# Ranking minibinder mutants against methylaspartate mutase

The target is the S subunit of methylaspartate mutase.

Target sequence: MKVVTGVVGNDIHVVANRLIELSLNARGFEVFNLGVNTYLEEFFDAVVETGADILLISSLNGEAEGWSREIKLLKSKYKNLDNLVMMIGGNLVVGSADAETIIPKYKNYGFDLVFHQVDLNTGLDTLEEFLKERNK

Starting minibinder sequence: MRYKIHAELVEIDPSGNITESSDSSIEMDFPSEDAMLDFLRDQAEENKRLLRKNFNVSQVSIRQIGPNTFRLEAINEDTGDRIVFQISALRVN

Co-folded model of the target and the binder:
């Protein structure tokens, strides 16, 4: 399966971004990594260009909500993305906000899988389980 | 106090060739120089934790290599590659 990944927004988490790529490669995914400082249109452009099955957006600076509100509208401007699995992970808000309030909010924005402050391997194990269930 | 924070990751194979290079910068405000230095150190420590958790690494060290610069180094034992992370800050006014 093909994965487009990167770190959204104004960010410096170069090690985390590299580790995500290597971890996906080790699990047998074909990875297209856009790097850090990536914006939503770049992600969707890359999904269309590569034919990716999964979009994994890392949001590591706590600024995720500012761009997430518009993701449904932006996605709707692209064709043939109905089967795209959309995943967001990282540190989605600053401060001590509860995961119980964050996860439903981001699912409502259009993400199939939402991970706030979740270990990378746990997040990728959940992705693989989700893909198995979706394929039945 | 406003600083430009620069982070860089370099991977070097056993022959000395750079096989991966990535960097980024942001601007941040800190209440003090000590808070800025704590942030730099905390980033290096978090990256050390990530490397140890996800790879078979050895010779892992963090050093302050300048007044506003920290370097994390490690060896990937499965490949022989050297991993170098460096983070620094420059006062912007």

All structures and effects on binding described here are computed predictions, and none has been tested by experiment.

## 1. Ser22 to Asn

Ser22, on the binder's second strand, only grazes target Val14. Is predicted binding preserved, improved or reduced when it becomes Asn?

Result: Preserved. Asn brushes target Val14, Asn17, Gly35 and Val36, apparently too lightly to matter. The starting design remains the incumbent, the best so far and the basis for the next mutant.

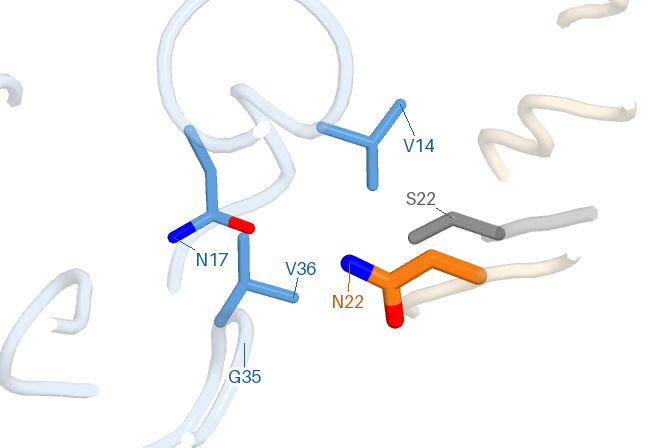
Ser22 to Asn, with the old side chain in gray, the new one in orange, and target Val14, Asn17, Gly35 and Val36 in blue. Each close-up shows one of several predicted models, with close polar atoms joined by dashes; the text follows the consensus of the predictions, so the two can differ.

## 2. Ser22 to Gly

Gly removes the same binder side chain beside target Val14. Does this improve predicted binding, or is it a liability?

Result: It's a large liability in this design, so Ser stays. The mutant cannot be placed on the target with confidence. Gly can loosen a strand, but Ser's faint contact does not explain such a drop.

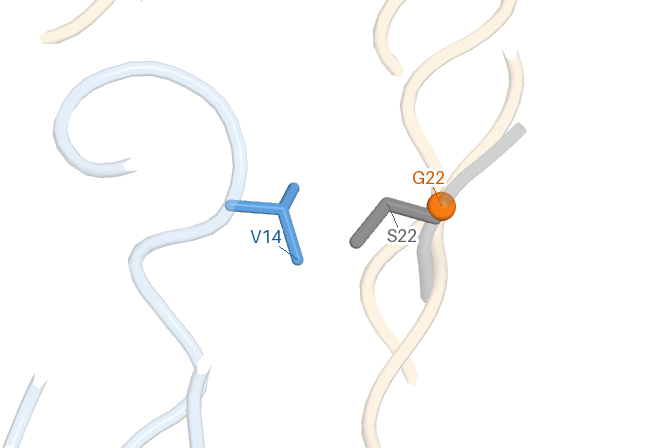
Ser22 to Gly, near target Val14.

## 3. Glu20 to Tyr

Glu20, also on the binder's second strand, rests against target Arg18. Is the Tyr mutant predicted to bind more strongly than the incumbent, or more weakly?

Result: More strongly, and Tyr20 is carried forward. It too lies against Arg18. An aromatic ring can suit arginine's flat, charged end, though the contacts show no clear cause for the gain.

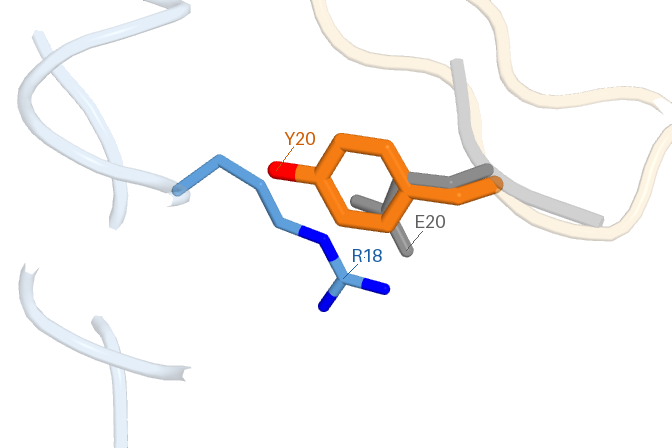
Glu20 to Tyr, beside target Arg18.

## 4. Phe85 to Tyr

Phe85, on the binder's fifth strand, sits against Val14 and Val15 in a target helix. Is Tyr here positive, negative or null for predicted affinity?

Result: Null, most likely, and Phe stays. The ring still meets both valines, so the added hydroxyl seems tolerated, although binder Leu50 loses touch with target Ala16.

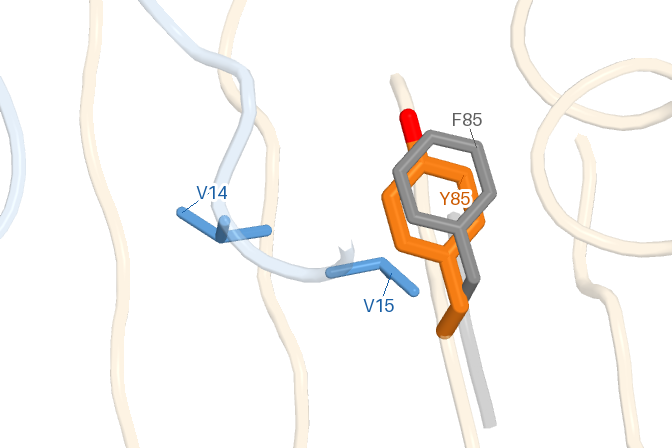
Phe85 to Tyr, with target Val14 and Val15.

## 5. Ile26 to Leu

Ile26, on the binder's second strand, lies against a target loop at Asn10, Asp11 and Ile12. Is the Leu mutant modelled as a weaker or stronger partner?

Result: Apparently neither, and the incumbent stands. Leu reaches the same residues, suggesting that either hydrophobic shape fits.

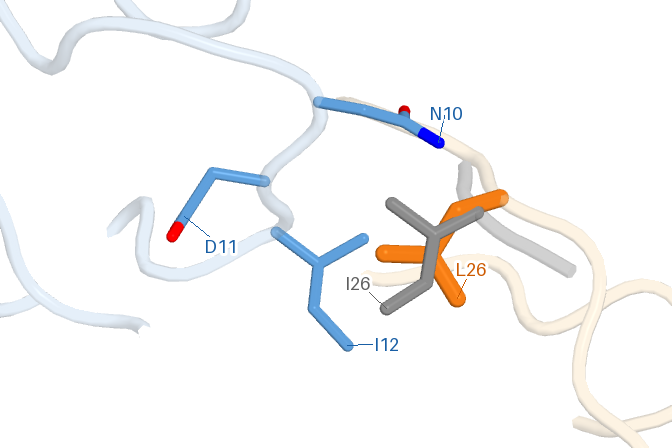
Ile26 to Leu, with target Asn10, Asp11 and Ile12.

## 6. Leu9 to Ser

Leu9, on the binder's first strand, nestles against target Val14, Val15 and Arg18. Does changing it to Ser hurt or help predicted binding?

Result: It hurts badly, and Leu stays. Ser reaches only Val14. The small polar side chain probably leaves bare a nonpolar patch of helix that Leu covers.

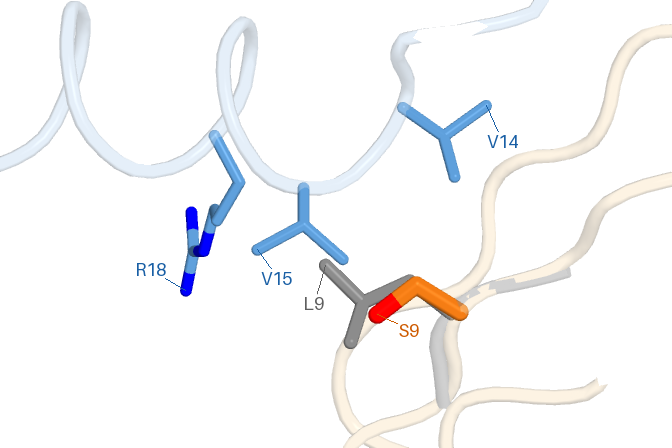
Leu9 to Ser, with target Val14, Val15 and Arg18.

## 7. Ile87 to Phe

Ile87, on the binder's fifth strand, has only slight contact with target Ile12. Does Phe preserve, improve or reduce predicted binding?

Result: It reduces it sharply, so Ile is kept. No reliable bound arrangement emerges. The larger ring may crowd the binder's own fold, but there are no contacts to confirm this.

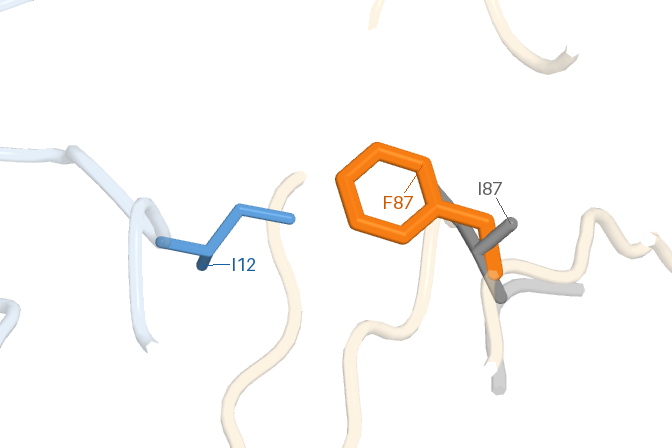
Ile87 to Phe, near target Ile12.

## 8. Asn54 to Tyr

Asn54, in the binder's first helix, leans on target Leu19. Is Tyr expected to improve binding, or to be a liability?

Result: It improves predicted binding, and Tyr54 joins Tyr20 in the incumbent. Tyr keeps the Leu19 contact, extends to target Leu120 and Asn121, and hydrogen-bonds to target Asp119 and the Leu120 backbone. The gain plausibly comes from a ring that covers nonpolar surface while carrying its hydroxyl to polar partners.

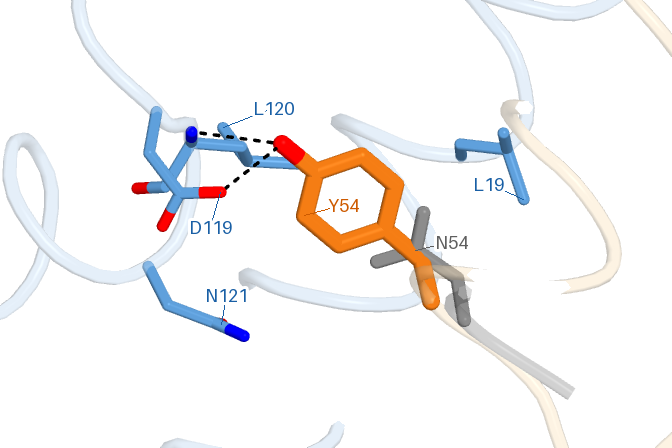
Asn54 to Tyr, with target Leu19, Asp119, Leu120 and Asn121.

## 9. Ser22 to Gly, alongside Tyr20 and Tyr54

Binder Ser22 still just skims target Val14. Does Gly now give a stronger predicted binder than the incumbent, or a weaker one?

Result: Neither; it is predicted to bind about equally, and Ser stays. Gly skims Val14 too. The same mutation is very costly in the starting design, so the added tyrosines may make the interface more tolerant.

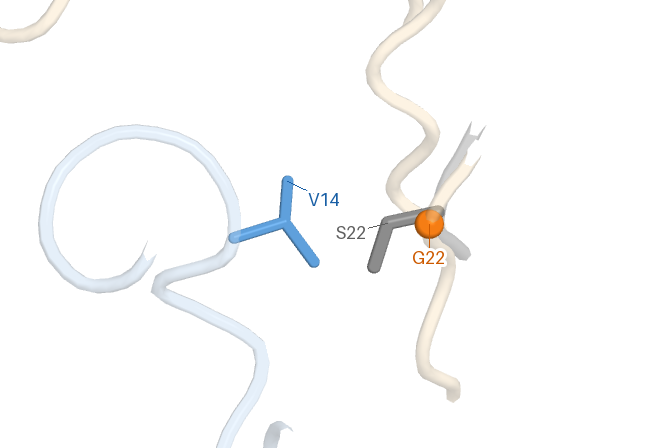
Ser22 to Gly, beside target Val14.

## 10. Tyr54 to Val

Binder Tyr54 spans target Leu19, Leu120 and Asn121, with hydrogen bonds to Asp119 and the Leu120 backbone. Does Val rate as positive, negative or null for computed affinity?

Result: Negative, most likely, so Tyr remains. Val touches only Leu19, and binder Leu50 loses its own contact with that residue. Val has no hydroxyl and seems too short to span the site.

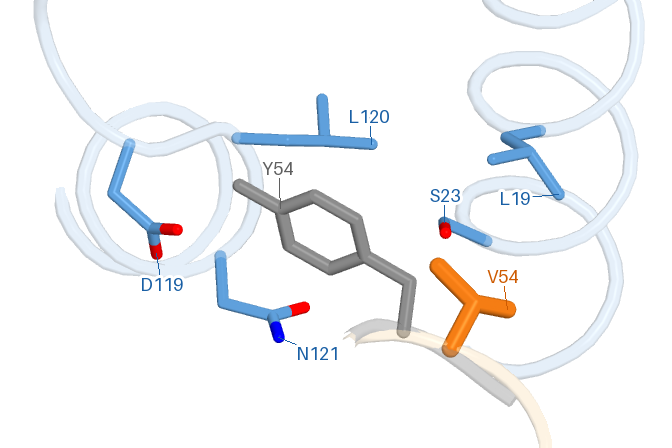
Tyr54 to Val, with target Leu19, Ser23, Asp119, Leu120 and Asn121.

## 11. Tyr54 to Gly

The same binder tyrosine bridges target Leu19 and the stretch from Asp119 to Asn121. Is a Gly mutant predicted to be a weaker or stronger partner?

Result: Weaker, it appears, and Tyr again stays. Gly scarcely reaches Leu19, and a new contact between binder Leu50 and target Val15 does not compensate. Asn, Val and Gly all trail Tyr, pointing to the value of its reach and hydrogen bonds.

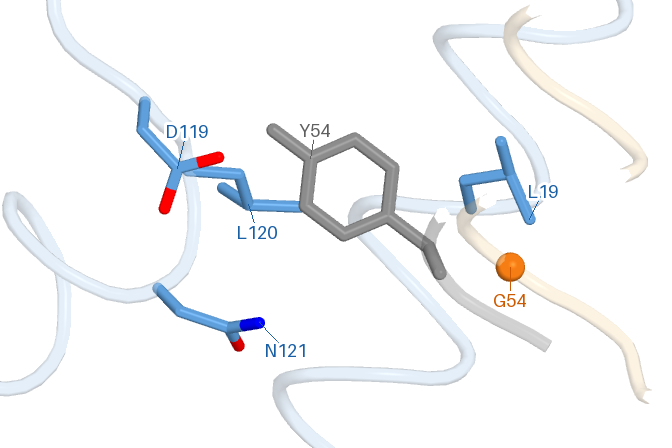
Tyr54 to Gly, with target Leu19, Asp119, Leu120 and Asn121.

## 12. Phe55 to Leu

Phe55, in a binder loop, presses on Leu19 and Leu22 of the target helix. Does Leu here hurt or help modelled binding?

Result: It helps, and Leu55 enters the incumbent. It touches only Leu19, while binder Leu50 loses contact with target Ala16 and Leu19. These losses do not explain the gain; perhaps a smaller aliphatic side chain fits more comfortably than a ring.

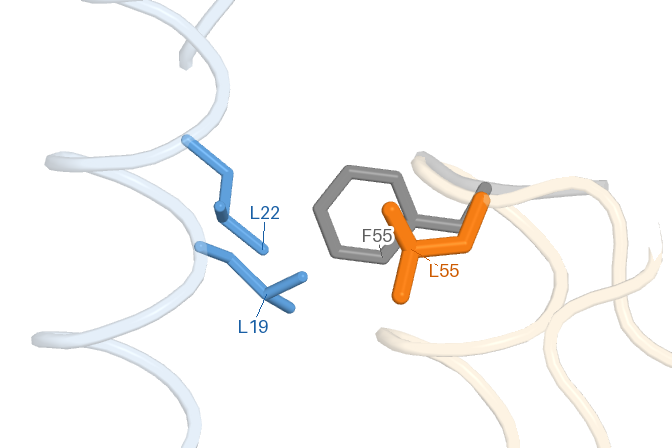
Phe55 to Leu, with target Leu19 and Leu22.

## 13. Ser25 to Phe

Ser25, on the binder's second strand, lightly brushes target Asn10 and Ile12. With Phe in its place, is computed binding preserved, improved or reduced?

Result: Preserved, leaving the incumbent unchanged. Phe adds a glancing contact with target Asn37, and binder Ala7 settles against target Ile12. The ring probably buries too little surface to help.

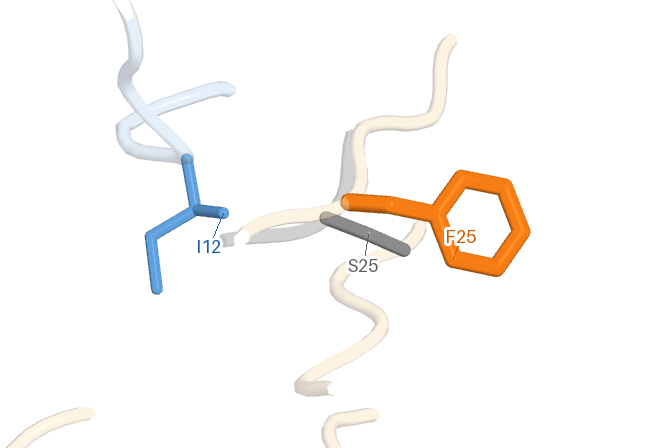
Ser25 to Phe, near target Ile12.

## 14. Leu55 to Tyr

Leu55, in the binder loop, rests on target Leu19. Does Tyr improve modelled binding, or is it a liability?

Result: It's a liability, and Leu is retained. Tyr meets target Leu19 and Leu22, and binder Leu50 regains Leu19, but binder Leu51 loses target Val15. Both Phe and Tyr rank below Leu, suggesting that a ring here disturbs nearby packing.

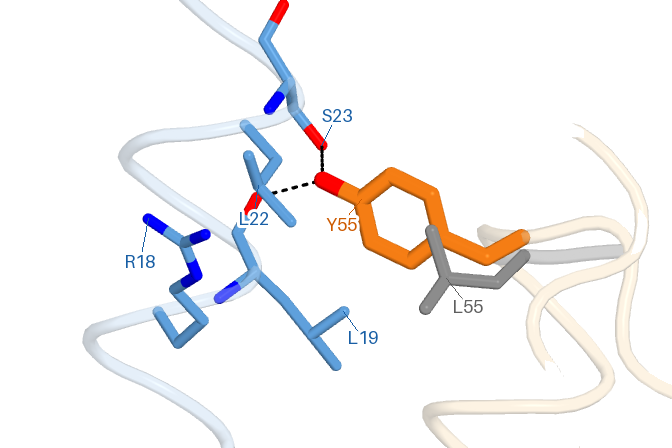
Leu55 to Tyr, with target Arg18, Leu19, Leu22 and Ser23.

## 15. Lys53 to Asp

Lys53, in the binder's first helix, forms a salt bridge with target Asp119. Which better describes the Asp mutant: a stronger predicted binder than the incumbent, or a weaker one?

Result: Neither; predicted binding is about equal, and Lys stays. Asp makes no lasting target contact, while binder Leu50 picks up target Ala16. The salt bridge seems to contribute little, as is common for charge pairs exposed to water.

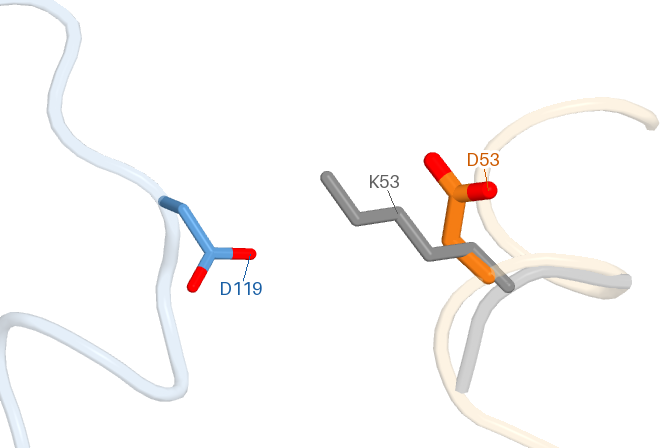
Lys53 to Asp, with target Asp119.

## 16. Glu8 to Asn

Glu8, on the binder's first strand, hardly reaches target Val14. Is Asn positive, negative or null for expected affinity?

Result: Null, most likely, so Glu remains. Asn makes the same marginal contact, which suggests that this position has little part in the interface.

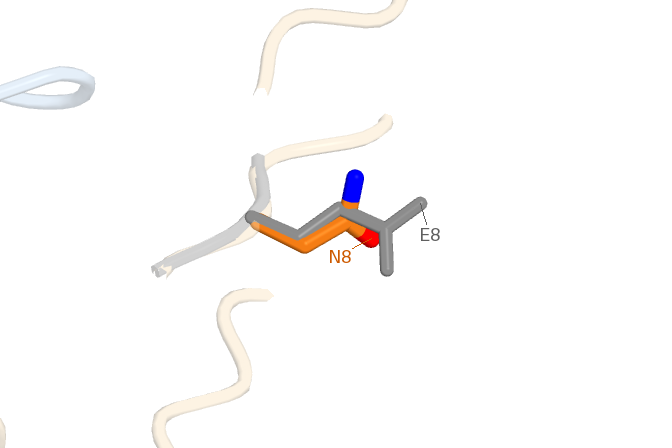
Glu8 to Asn, with no target residue near enough to be drawn.

## 17. Ser25 to Gln

Binder Ser25 sits at the fringe of target Asn10 and Ile12. Is the Gln mutant computed to be a weaker or stronger partner?

Result: Apparently neither, and Ser is kept. As with Phe, the new side chain also grazes target Asn37, and binder Ala7 gains contact with target Ile12. This position seems to accept very different chemistry.

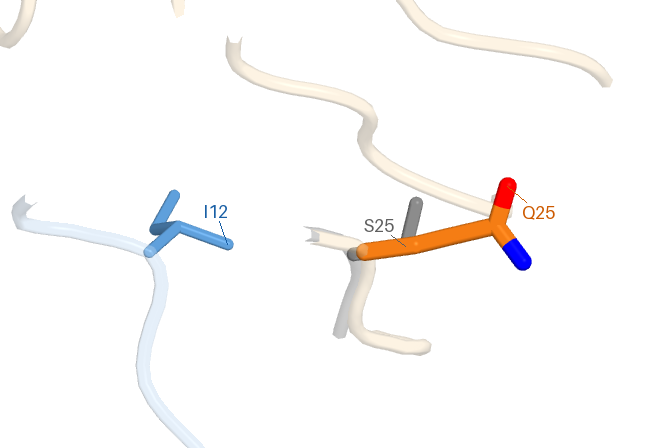
Ser25 to Gln, near target Ile12.

## 18. Tyr20 to Glu

Binder Tyr20 lies against target Arg18. Does restoring the original Glu hurt or help predicted binding?

Result: Neither, and the incumbent keeps Tyr. Glu rests against Arg18 and now forms a salt bridge with it, which may stand in for the ring. Tyr's earlier advantage seems to depend on the rest of the design.

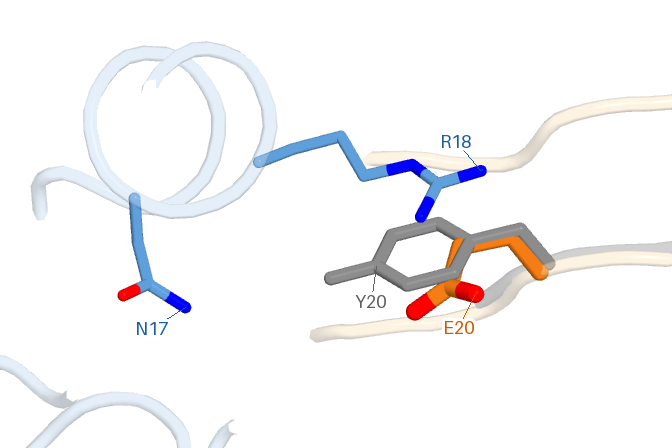
Tyr20 to Glu, with target Asn17 and Arg18.

## Which design ranks best?

The best design carries Glu20 to Tyr, Asn54 to Tyr and Phe55 to Leu. Its predicted binding is far better than that of the start, and its interface is modelled with confidence.

Its sequence: MRYKIHAELVEIDPSGNITYSSDSSIEMDFPSEDAMLDFLRDQAEENKRLLRKYLNVSQVSIRQIGPNTFRLEAINEDTGDRIVFQISALRVN

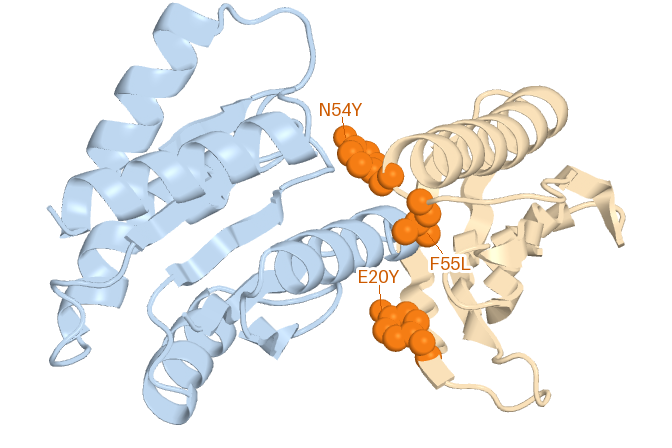
The whole complex, with the target in pale blue, the binder in pale orange, and side chains that differ from the start as orange spheres.

## What does this target want from a binder?

The predictions favor hydrophobic cover for the target helix bearing Val14, Val15 and Leu19. Binder Leu9 appears central, with Phe85, Asn47 and Leu51 alongside, and position 85 also accepts Tyr. At binder position 54 they favor Tyr, which links target Leu19 to hydrogen-bond partners at Asp119 and Leu120. At position 55 they favor Leu over an aromatic ring.

Target Arg18 pairs with binder Glu11 and, in the best design, accepts Tyr or Glu at position 20. The target loop around Ile12 meets binder Ser24, Phe39 and an aliphatic residue at 26, either Ile or Leu. Binder Glu11, Ser24, Phe39, Asn47 and Leu51 are never varied, so their importance is untested. Positions 8, 25 and 53 tolerate the mutations tried.

The predictions argue against a small polar residue at binder position 9, Phe at 87, short side chains at 54 and rings at 55. Gly at 22 is a risk that depends on the surrounding design.